Target, a fluoroacetyl-CoA-specific thioesterase-like domain-containing protein from Thermofilaceae: MSQGETFSRLYTVSREHIAKHVSLEGTGILSTPSMIAFMEEASRIFLDGKLPESQTTVGVHIDVYHVAPALLGSQVEIRGRVLRDTGKRVVLWLEAWCGETLIGYAVHERAVIDKKEYASRIISMIATKMGG

Starting nanobody: QVKLQESGGGLVQPGGSLRLSCASSVPVRDLPLNGWYRQAPGKQRELVAGIAKSGFTFYADSVKGRFTISRDDAKNTVFLQMNSLTTEDTAVYYCNADYLARRGIGEYWGQGTQVTVSS

The two are predicted to dock like this:
Amino acid sequence: MSQGETFSRLYTVSREHIAKHVSLEGTGILSTPSMIAFMEEASRIFLDGKLPESQTTVGVHIDVYHVAPALLGSQVEIRGRVLRDTGKRVVLWLEAWCGETLIGYAVHERAVIDKKEYASRIISMIATKMGG
Amino acid sequence: QVKLQESGGGLVQPGGSLRLSCASSVPVRDLPLNGWYRQAPGKQRELVAGIAKSGFTFYADSVKGRFTISRDDAKNTVFLQMNSLTTEDTAVYYCNADYLARRGIGEYWGQGTQVTVSS
Repeated sequence: MSQGETFSRLYTVSREHIAKHVSLEGTGILSTPSMIAFMEEASRIFLDGKLPESQTTVGVHIDVYHVAPALLGSQVEIRGRVLRDTGKRVVLWLEAWCGETLIGYAVHERAVIDKKEYASRIISMIATKMGG
Repeated sequence: QVKLQESGGGLVQPGGSLRLSCASSVPVRDLPLNGWYRQAPGKQRELVAGIAKSGFTFYADSVKGRFTISRDDAKNTVFLQMNSLTTEDTAVYYCNADYLARRGIGEYWGQGTQVTVSS
């Protein structure tokens, strides 16, 4: 049971993370999808440390607001708090911070999965799609 | 400062219903996350239900299907409808809100309202 637990993880905004359609030459701002990817990865890594090696989590819901820019080269801290943990489902509160500026926040739900069982389902999906 | 005030607690028989209200001093539509928590004697405070700004809701397994969290923006109030109550639901119920501040996110709590389920 990890309910109420907190965690954090630091990310650097790199060229692969910028919103190209609004970026100027030699600069850029963190894209919304990349902020979400930081949030998901931070959550997964934290939960993996709480789970047996046979298990991990997959995202099933995210309710996110991206409320301020973060520049290329900036560090973004993802801060998380476990709101609910049933053993099967985890609901997280997430914030993204660049220094003292809140750049985003989210309510995020993840499902606990067995790695081998999940991989078998994906292989079966691929075989069906390629056979059809 | 966000101020939260619970009401609607009381004594009820098993199988009965109660509706808790949480009045907010700020527009509830501006609060990113509202929740109801409960604390039974000798136990840790636990989440019962939450509602995000978007309307996304989540519940403790022990109350899912019996309790419903909702929000009325016009009344600046968050509700918890509690049906099919059992003695295991006896606790002090607290409403909670996360509020975005310049230097971080604050948590705000009401003073609590007692719910007692007893025959």

The site lay mostly on the target's β-strands, where a hydrophobic patch of Leu83, Val91, Trp93, Tyr105 and Val107 was accompanied by the charges of Asp63, Arg81, Arg84 and Glu95. The nanobody set CDR1 against Trp93, spread CDR2 from Asp63 to Arg84, and reached Arg81 and Glu95 with CDR3. Numbering is sequential along each chain and follows no antibody scheme. All structures and binding effects here were computed, not measured, and could be mistaken. Each mutant was made from the best design so far, the incumbent, and compared with it.

Ser54→Asn + Arg102→Ile changed a CDR2 serine that hydrogen-bonded to target Asp63 and a CDR3 arginine with no consistent partner. The predicted call: worse. The mutant could not be placed reliably on the target. Asparagine may have been too long to preserve the serine's bond, but the two mutations could not be judged separately.

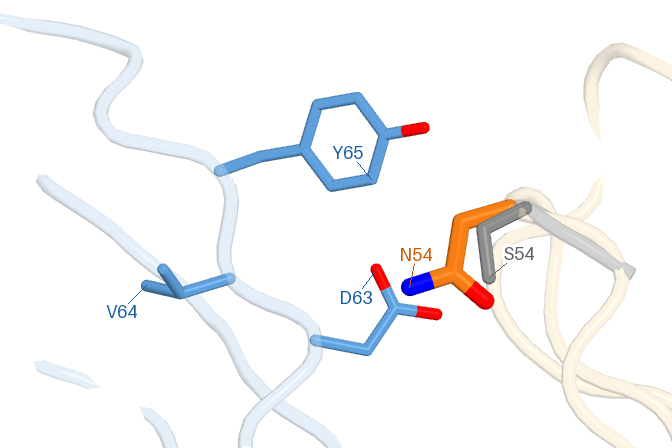
Ser54→Asn laid onto the earlier pose by target Asp63, Val64 and Tyr65, with the old side chain gray, the new one orange and target residues blue. These views use one predicted model apiece and draw its polar contacts as dashes; a bond that most other predictions lack is treated as absent in the text.

Phe56→Gly removed a CDR2 ring that rested on target His61 and Val107. With this mutation, the modelled complex seemed more loosely bound, and the starting design stayed. No convincing binding mode emerged. Glycine probably left that surface uncovered while also making the loop more flexible.

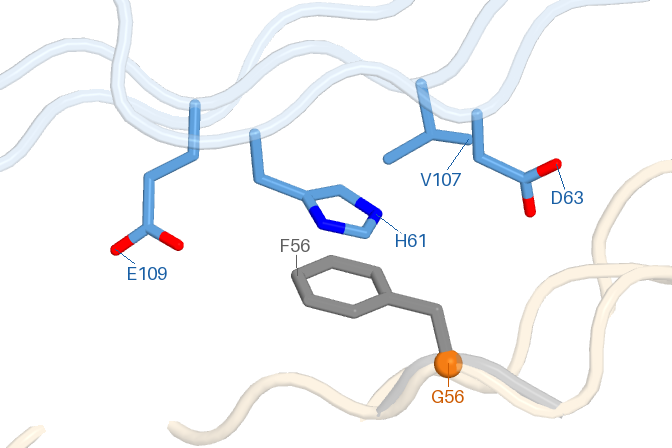
Phe56→Gly laid onto the earlier pose, with target His61, Asp63, Val107 and Glu109.

Pro32→Ala + Arg103→Lys altered a CDR1 proline lying against target Trp93 and Tyr105, and a CDR3 arginine salt-bridged to target Glu100. The pair yielded a binder predicted to grip far more firmly, and it became the incumbent. Ala32 kept the Tyr105 contact, while Lys103 only grazed target Trp97 and Glu100. These sparser contacts did not explain the gain. Losing the proline may have let CDR1 relax, but neither mutation was tried alone.

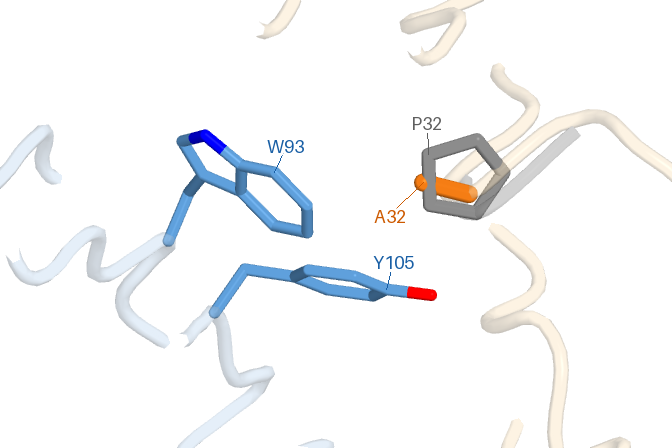
Pro32→Ala beside target Trp93 and Tyr105.

Ala52→Ser added a hydroxyl to a CDR2 methyl that touched target Val107. The model said this strengthened the interface, and the serine was kept. Ser52 still met Val107 and now hydrogen-bonded to target Asp63, against which binder Ser54 also settled. The hydroxyl apparently gave the carboxylate another donor at little cost in space.

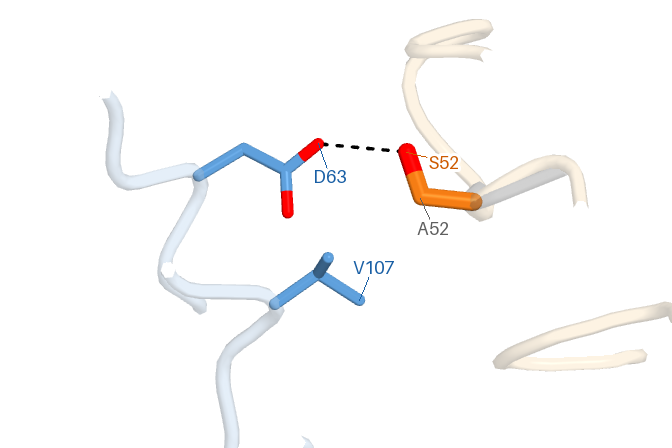
Ala52→Ser with target Asp63 and Val107.

Ala32→Ser made the same substitution in CDR1, where the incumbent's alanine sat against target Trp93 and Tyr105. The computed call: far worse. Serine reached both rings but gained no hydrogen bond to the target, and packing was lost between binder Ser54 and target Asp63, and between binder Asp61 and target Thr86. A plausible cost was stripping water from a hydroxyl without offering it a partner.

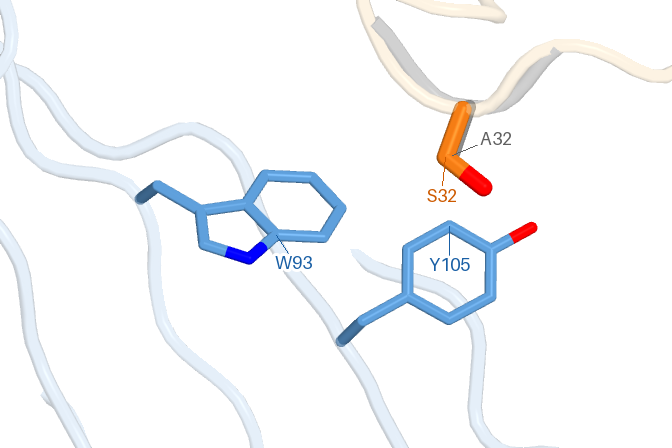
Ala32→Ser with target Trp93 and Tyr105.

Ile105→Leu moved the branch point of a CDR3 side chain then touching target Trp93, Leu102 and Tyr105. With leucine, the predicted complex seemed about as tightly bound, so isoleucine stayed. The new side chain lay against target Glu95, Trp97 and Leu102, and binder Leu100 picked up target Val67. It looked like an even exchange of packing surfaces.

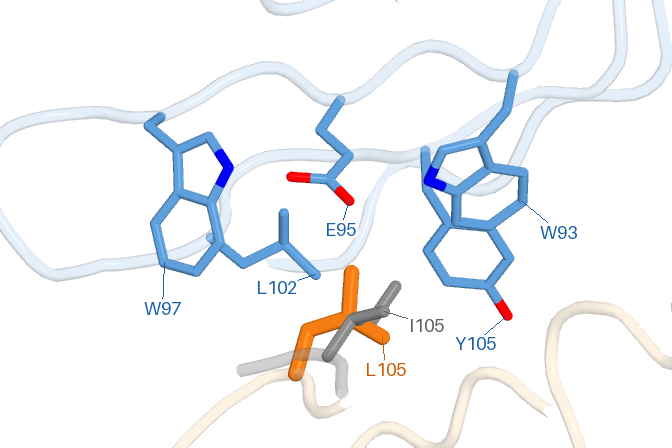
Ile105→Leu among target Trp93, Glu95, Trp97, Leu102 and Tyr105.

Gly104→Glu put a charge at a CDR3 position that only brushed target Trp97. It yielded a binder expected to grip about as firmly as the incumbent, and was not carried forward. The glutamate found no lasting partner and presumably faced solvent. Nearby, binder Asp98 and Leu100 gained contact with target Trp93, while binder Ile105 traded that ring for Trp97.

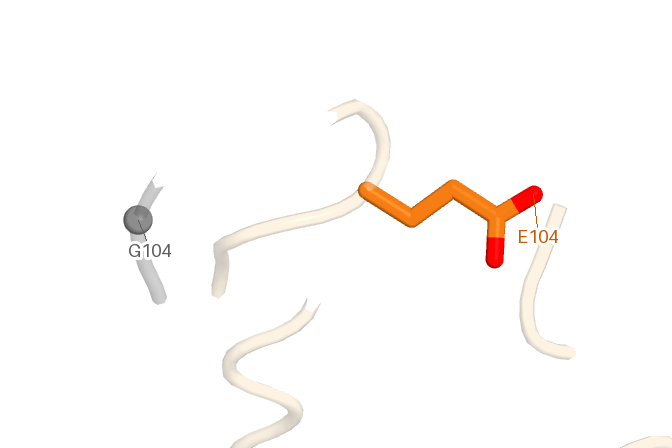
Gly104→Glu, with the old binder laid onto the new pose and no target residue near enough to draw.

Ser54→Arg + Tyr59→Phe changed two CDR2 residues: the serine bonded to target Asp63, and a tyrosine that made a backbone hydrogen bond with target Arg84. The model said the pair greatly weakened the interface. Arg54 lay along target Asp63 and Tyr65 without forming a salt bridge, and Phe59 scarcely reached Arg84. Both hydrogen bonds were gone, and either loss could have mattered.

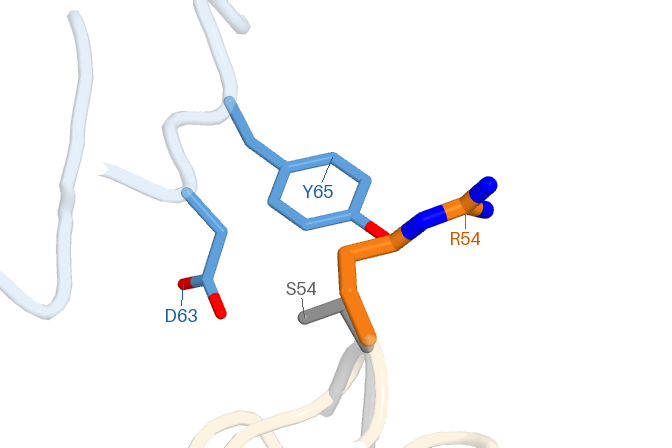
Ser54→Arg with target Asp63 and Tyr65.

Lys53→Tyr + Ser54→Met replaced a CDR2 lysine leaning on target Tyr65, along with the serine that bonded to target Asp63. The predicted call: far worse. There was no dependable pose to inspect. Methionine cannot replace a hydroxyl as a donor, which offered one explanation, although the bulky tyrosine could also have contributed.

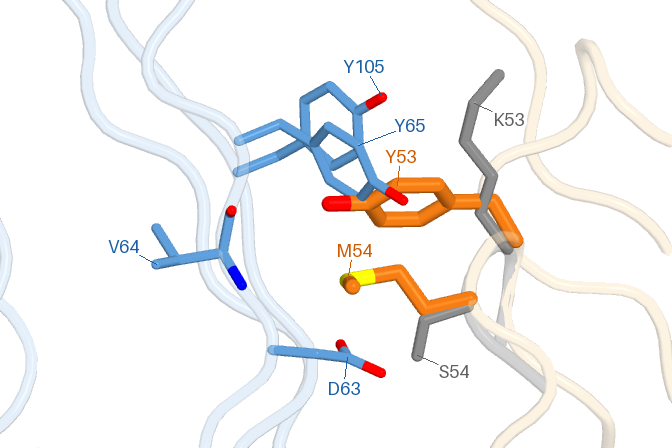
Lys53→Tyr + Ser54→Met laid onto the earlier pose, with target Asp63, Val64, Tyr65 and Tyr105.

Leu100→Glu swapped a CDR3 leucine resting on target Tyr105 for an acid. With this mutation, the modelled complex seemed more tightly bound, and the mutant took over as incumbent. Binder Glu100 touched target Val67, Leu102 and Tyr105. Binder Asp98 also met target Trp93, and binder Lys103 formed a main-chain hydrogen bond with the backbone of target Leu102. Since no new salt bridge appeared, the benefit probably came from a better-seated loop.

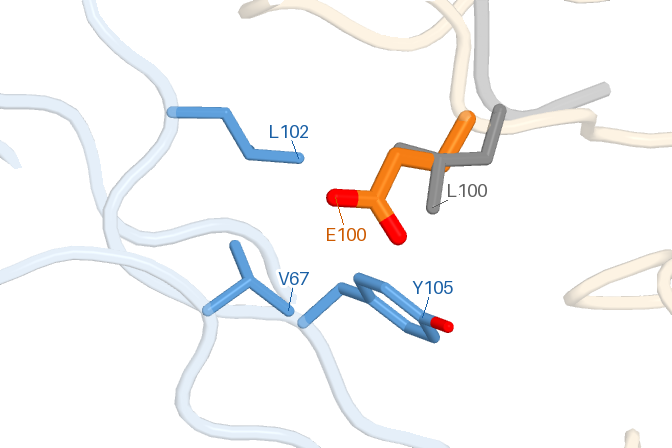
Leu100→Glu with target Val67, Leu102 and Tyr105.

Phe58→Ile exchanged the CDR2 ring covering target Leu83 and Val91 for a smaller, branched hydrophobe. This yielded a binder predicted to grip far less firmly. Ile58 kept Val91 but met target Arg84 in place of Leu83. In the binder's framework, Leu47 shifted from Arg84 to Leu83 and Tyr37 gained a hydrogen bond to target Arg81, while binder Lys53 lost one to target Tyr105. The rearrangement apparently could not replace a broad, flat ring.

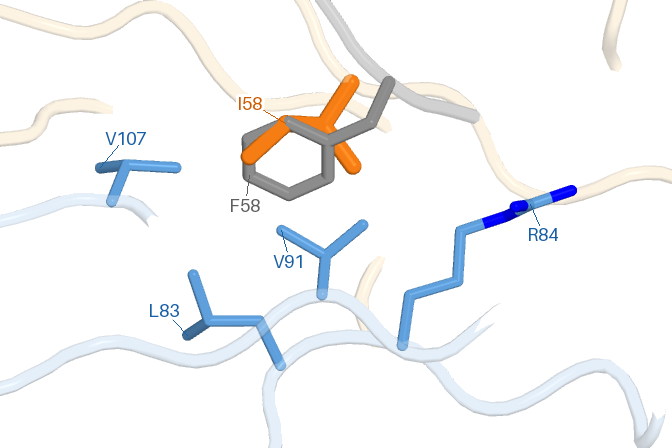
Phe58→Ile with target Leu83, Arg84, Val91 and Val107.

Ser52→Asn enlarged the CDR2 residue that bonded to target Asp63 and touched Val107. The model said this weakened the interface severely, and gave no trustworthy placement. Since alanine had been accommodated here and serine preferred, the amide was probably too large for the space.

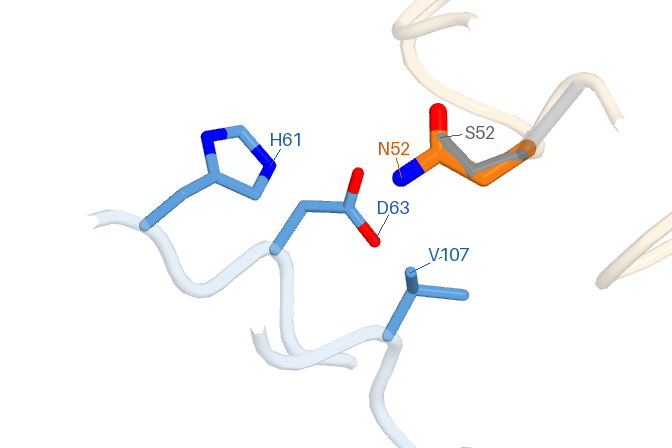
Ser52→Asn laid onto the earlier pose, with target His61, Asp63 and Val107.

Asp98→Phe replaced a CDR3 aspartate that was salt-bridged to target Arg81, touched target Trp93 and sat near the like charge of target Glu95. The computed call: better, making this the incumbent. Phe98 lay against Trp93, with the salt bridge gone. Aromatic packing and relief from repulsion by Glu95 likely outweighed that loss.

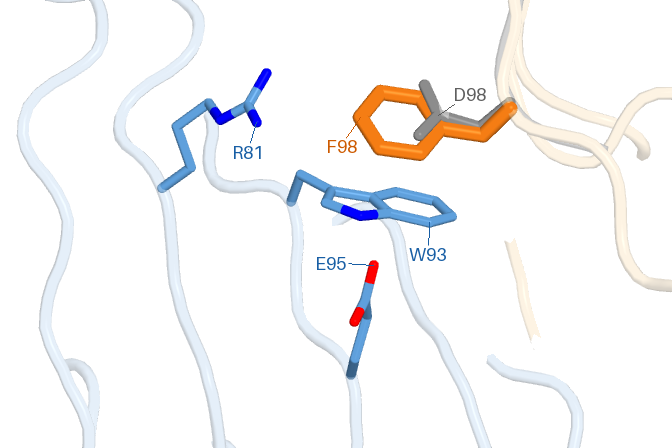
Asp98→Phe with target Arg81, Trp93 and Glu95.

Glu107→Tyr put an aromatic in place of another CDR3 acid paired with target Arg81. With tyrosine, the predicted complex seemed much more loosely bound, and its geometry was uncertain. Glu107 had been the arginine's remaining salt-bridge partner, so the mutation may have left that positive charge uncompensated.

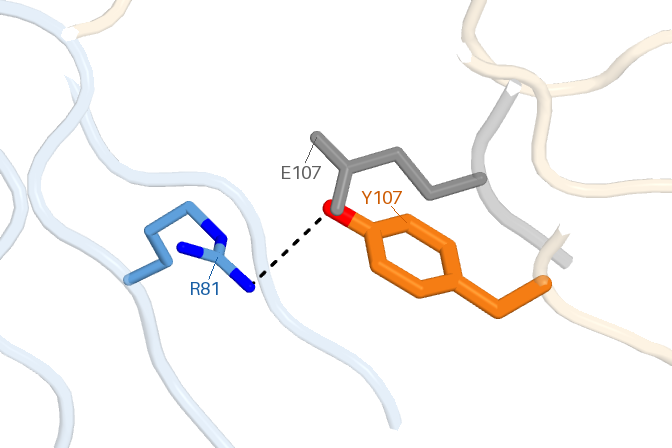
Glu107→Tyr beside target Arg81.

Ala32→Gln + Lys53→Leu changed the CDR1 alanine on target Tyr105 and the CDR2 lysine on target Tyr65. Together they yielded a binder expected to grip less firmly than the incumbent. Both positions kept their partners. Binder Leu33 gained target Val107 and binder Glu100 hydrogen-bonded to Tyr105, but binder Leu47 lost a backbone hydrogen bond with target Gln3, and binder Ile105 left target Trp97. These mixed changes did not single out either mutation.

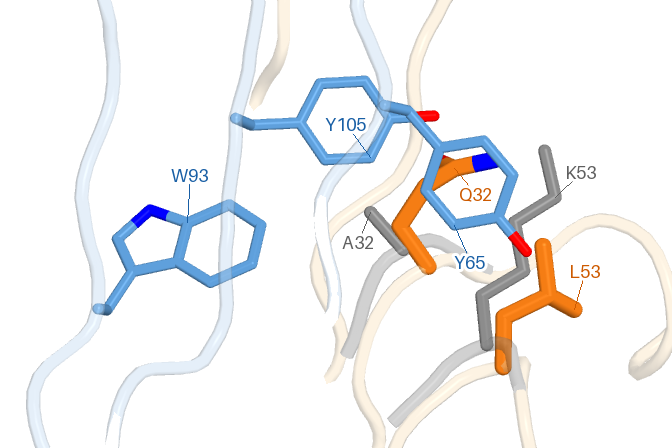
Ala32→Gln + Lys53→Leu with target Tyr65, Trp93 and Tyr105.

The best design overall carried Pro32→Ala + Ala52→Ser + Asp98→Phe + Leu100→Glu + Arg103→Lys. It was predicted to bind far better than the starting nanobody, through a confidently modelled interface.

Final nanobody: QVKLQESGGGLVQPGGSLRLSCASSVPVRDLALNGWYRQAPGKQRELVAGISKSGFTFYADSVKGRFTISRDDAKNTVFLQMNSLTTEDTAVYYCNAFYEARKGIGEYWGQGTQVTVSS

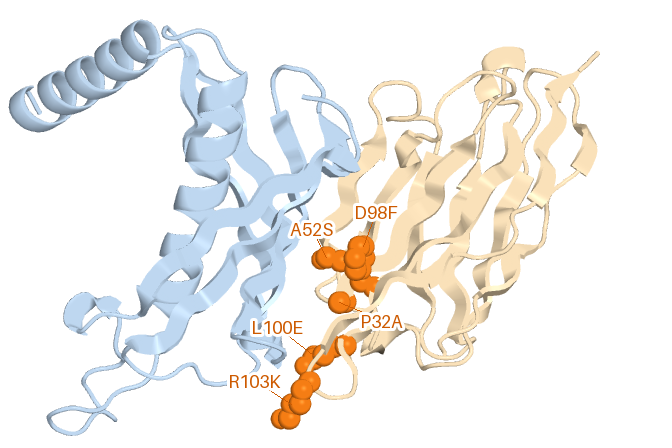
The final complex, with the target pale blue, the binder pale orange and side chains that differ from the start as orange spheres.

The predictions favor a binder that covers this target's hydrophobic strand surface with substantial side chains: Phe56 on target His61 and Val107, Phe58 on Leu83 and Val91, and Phe98 on Trp93. Binder Leu33 and Ile105 extend that cover, with leucine serving about equally at 105. Against target Tyr105, they favor a small nonpolar alanine at binder position 32 and glutamate over leucine at 100, with the backbone of binder residue 103 bonded to target Leu102.

The favored polar contacts are small hydroxyls at binder positions 52 and 54 for target Asp63, a backbone hydrogen bond between position 59 and target Arg84, and an acid at 107 for target Arg81. The case for Ser54 is less direct, since its replacements always came with another mutation. The predictions argue against shrinking the rings at binder positions 56 and 58, enlarging the two serines, placing an unpartnered hydroxyl at 32, keeping an acid at 98 beside target Glu95, or leaving target Arg81 without a countercharge.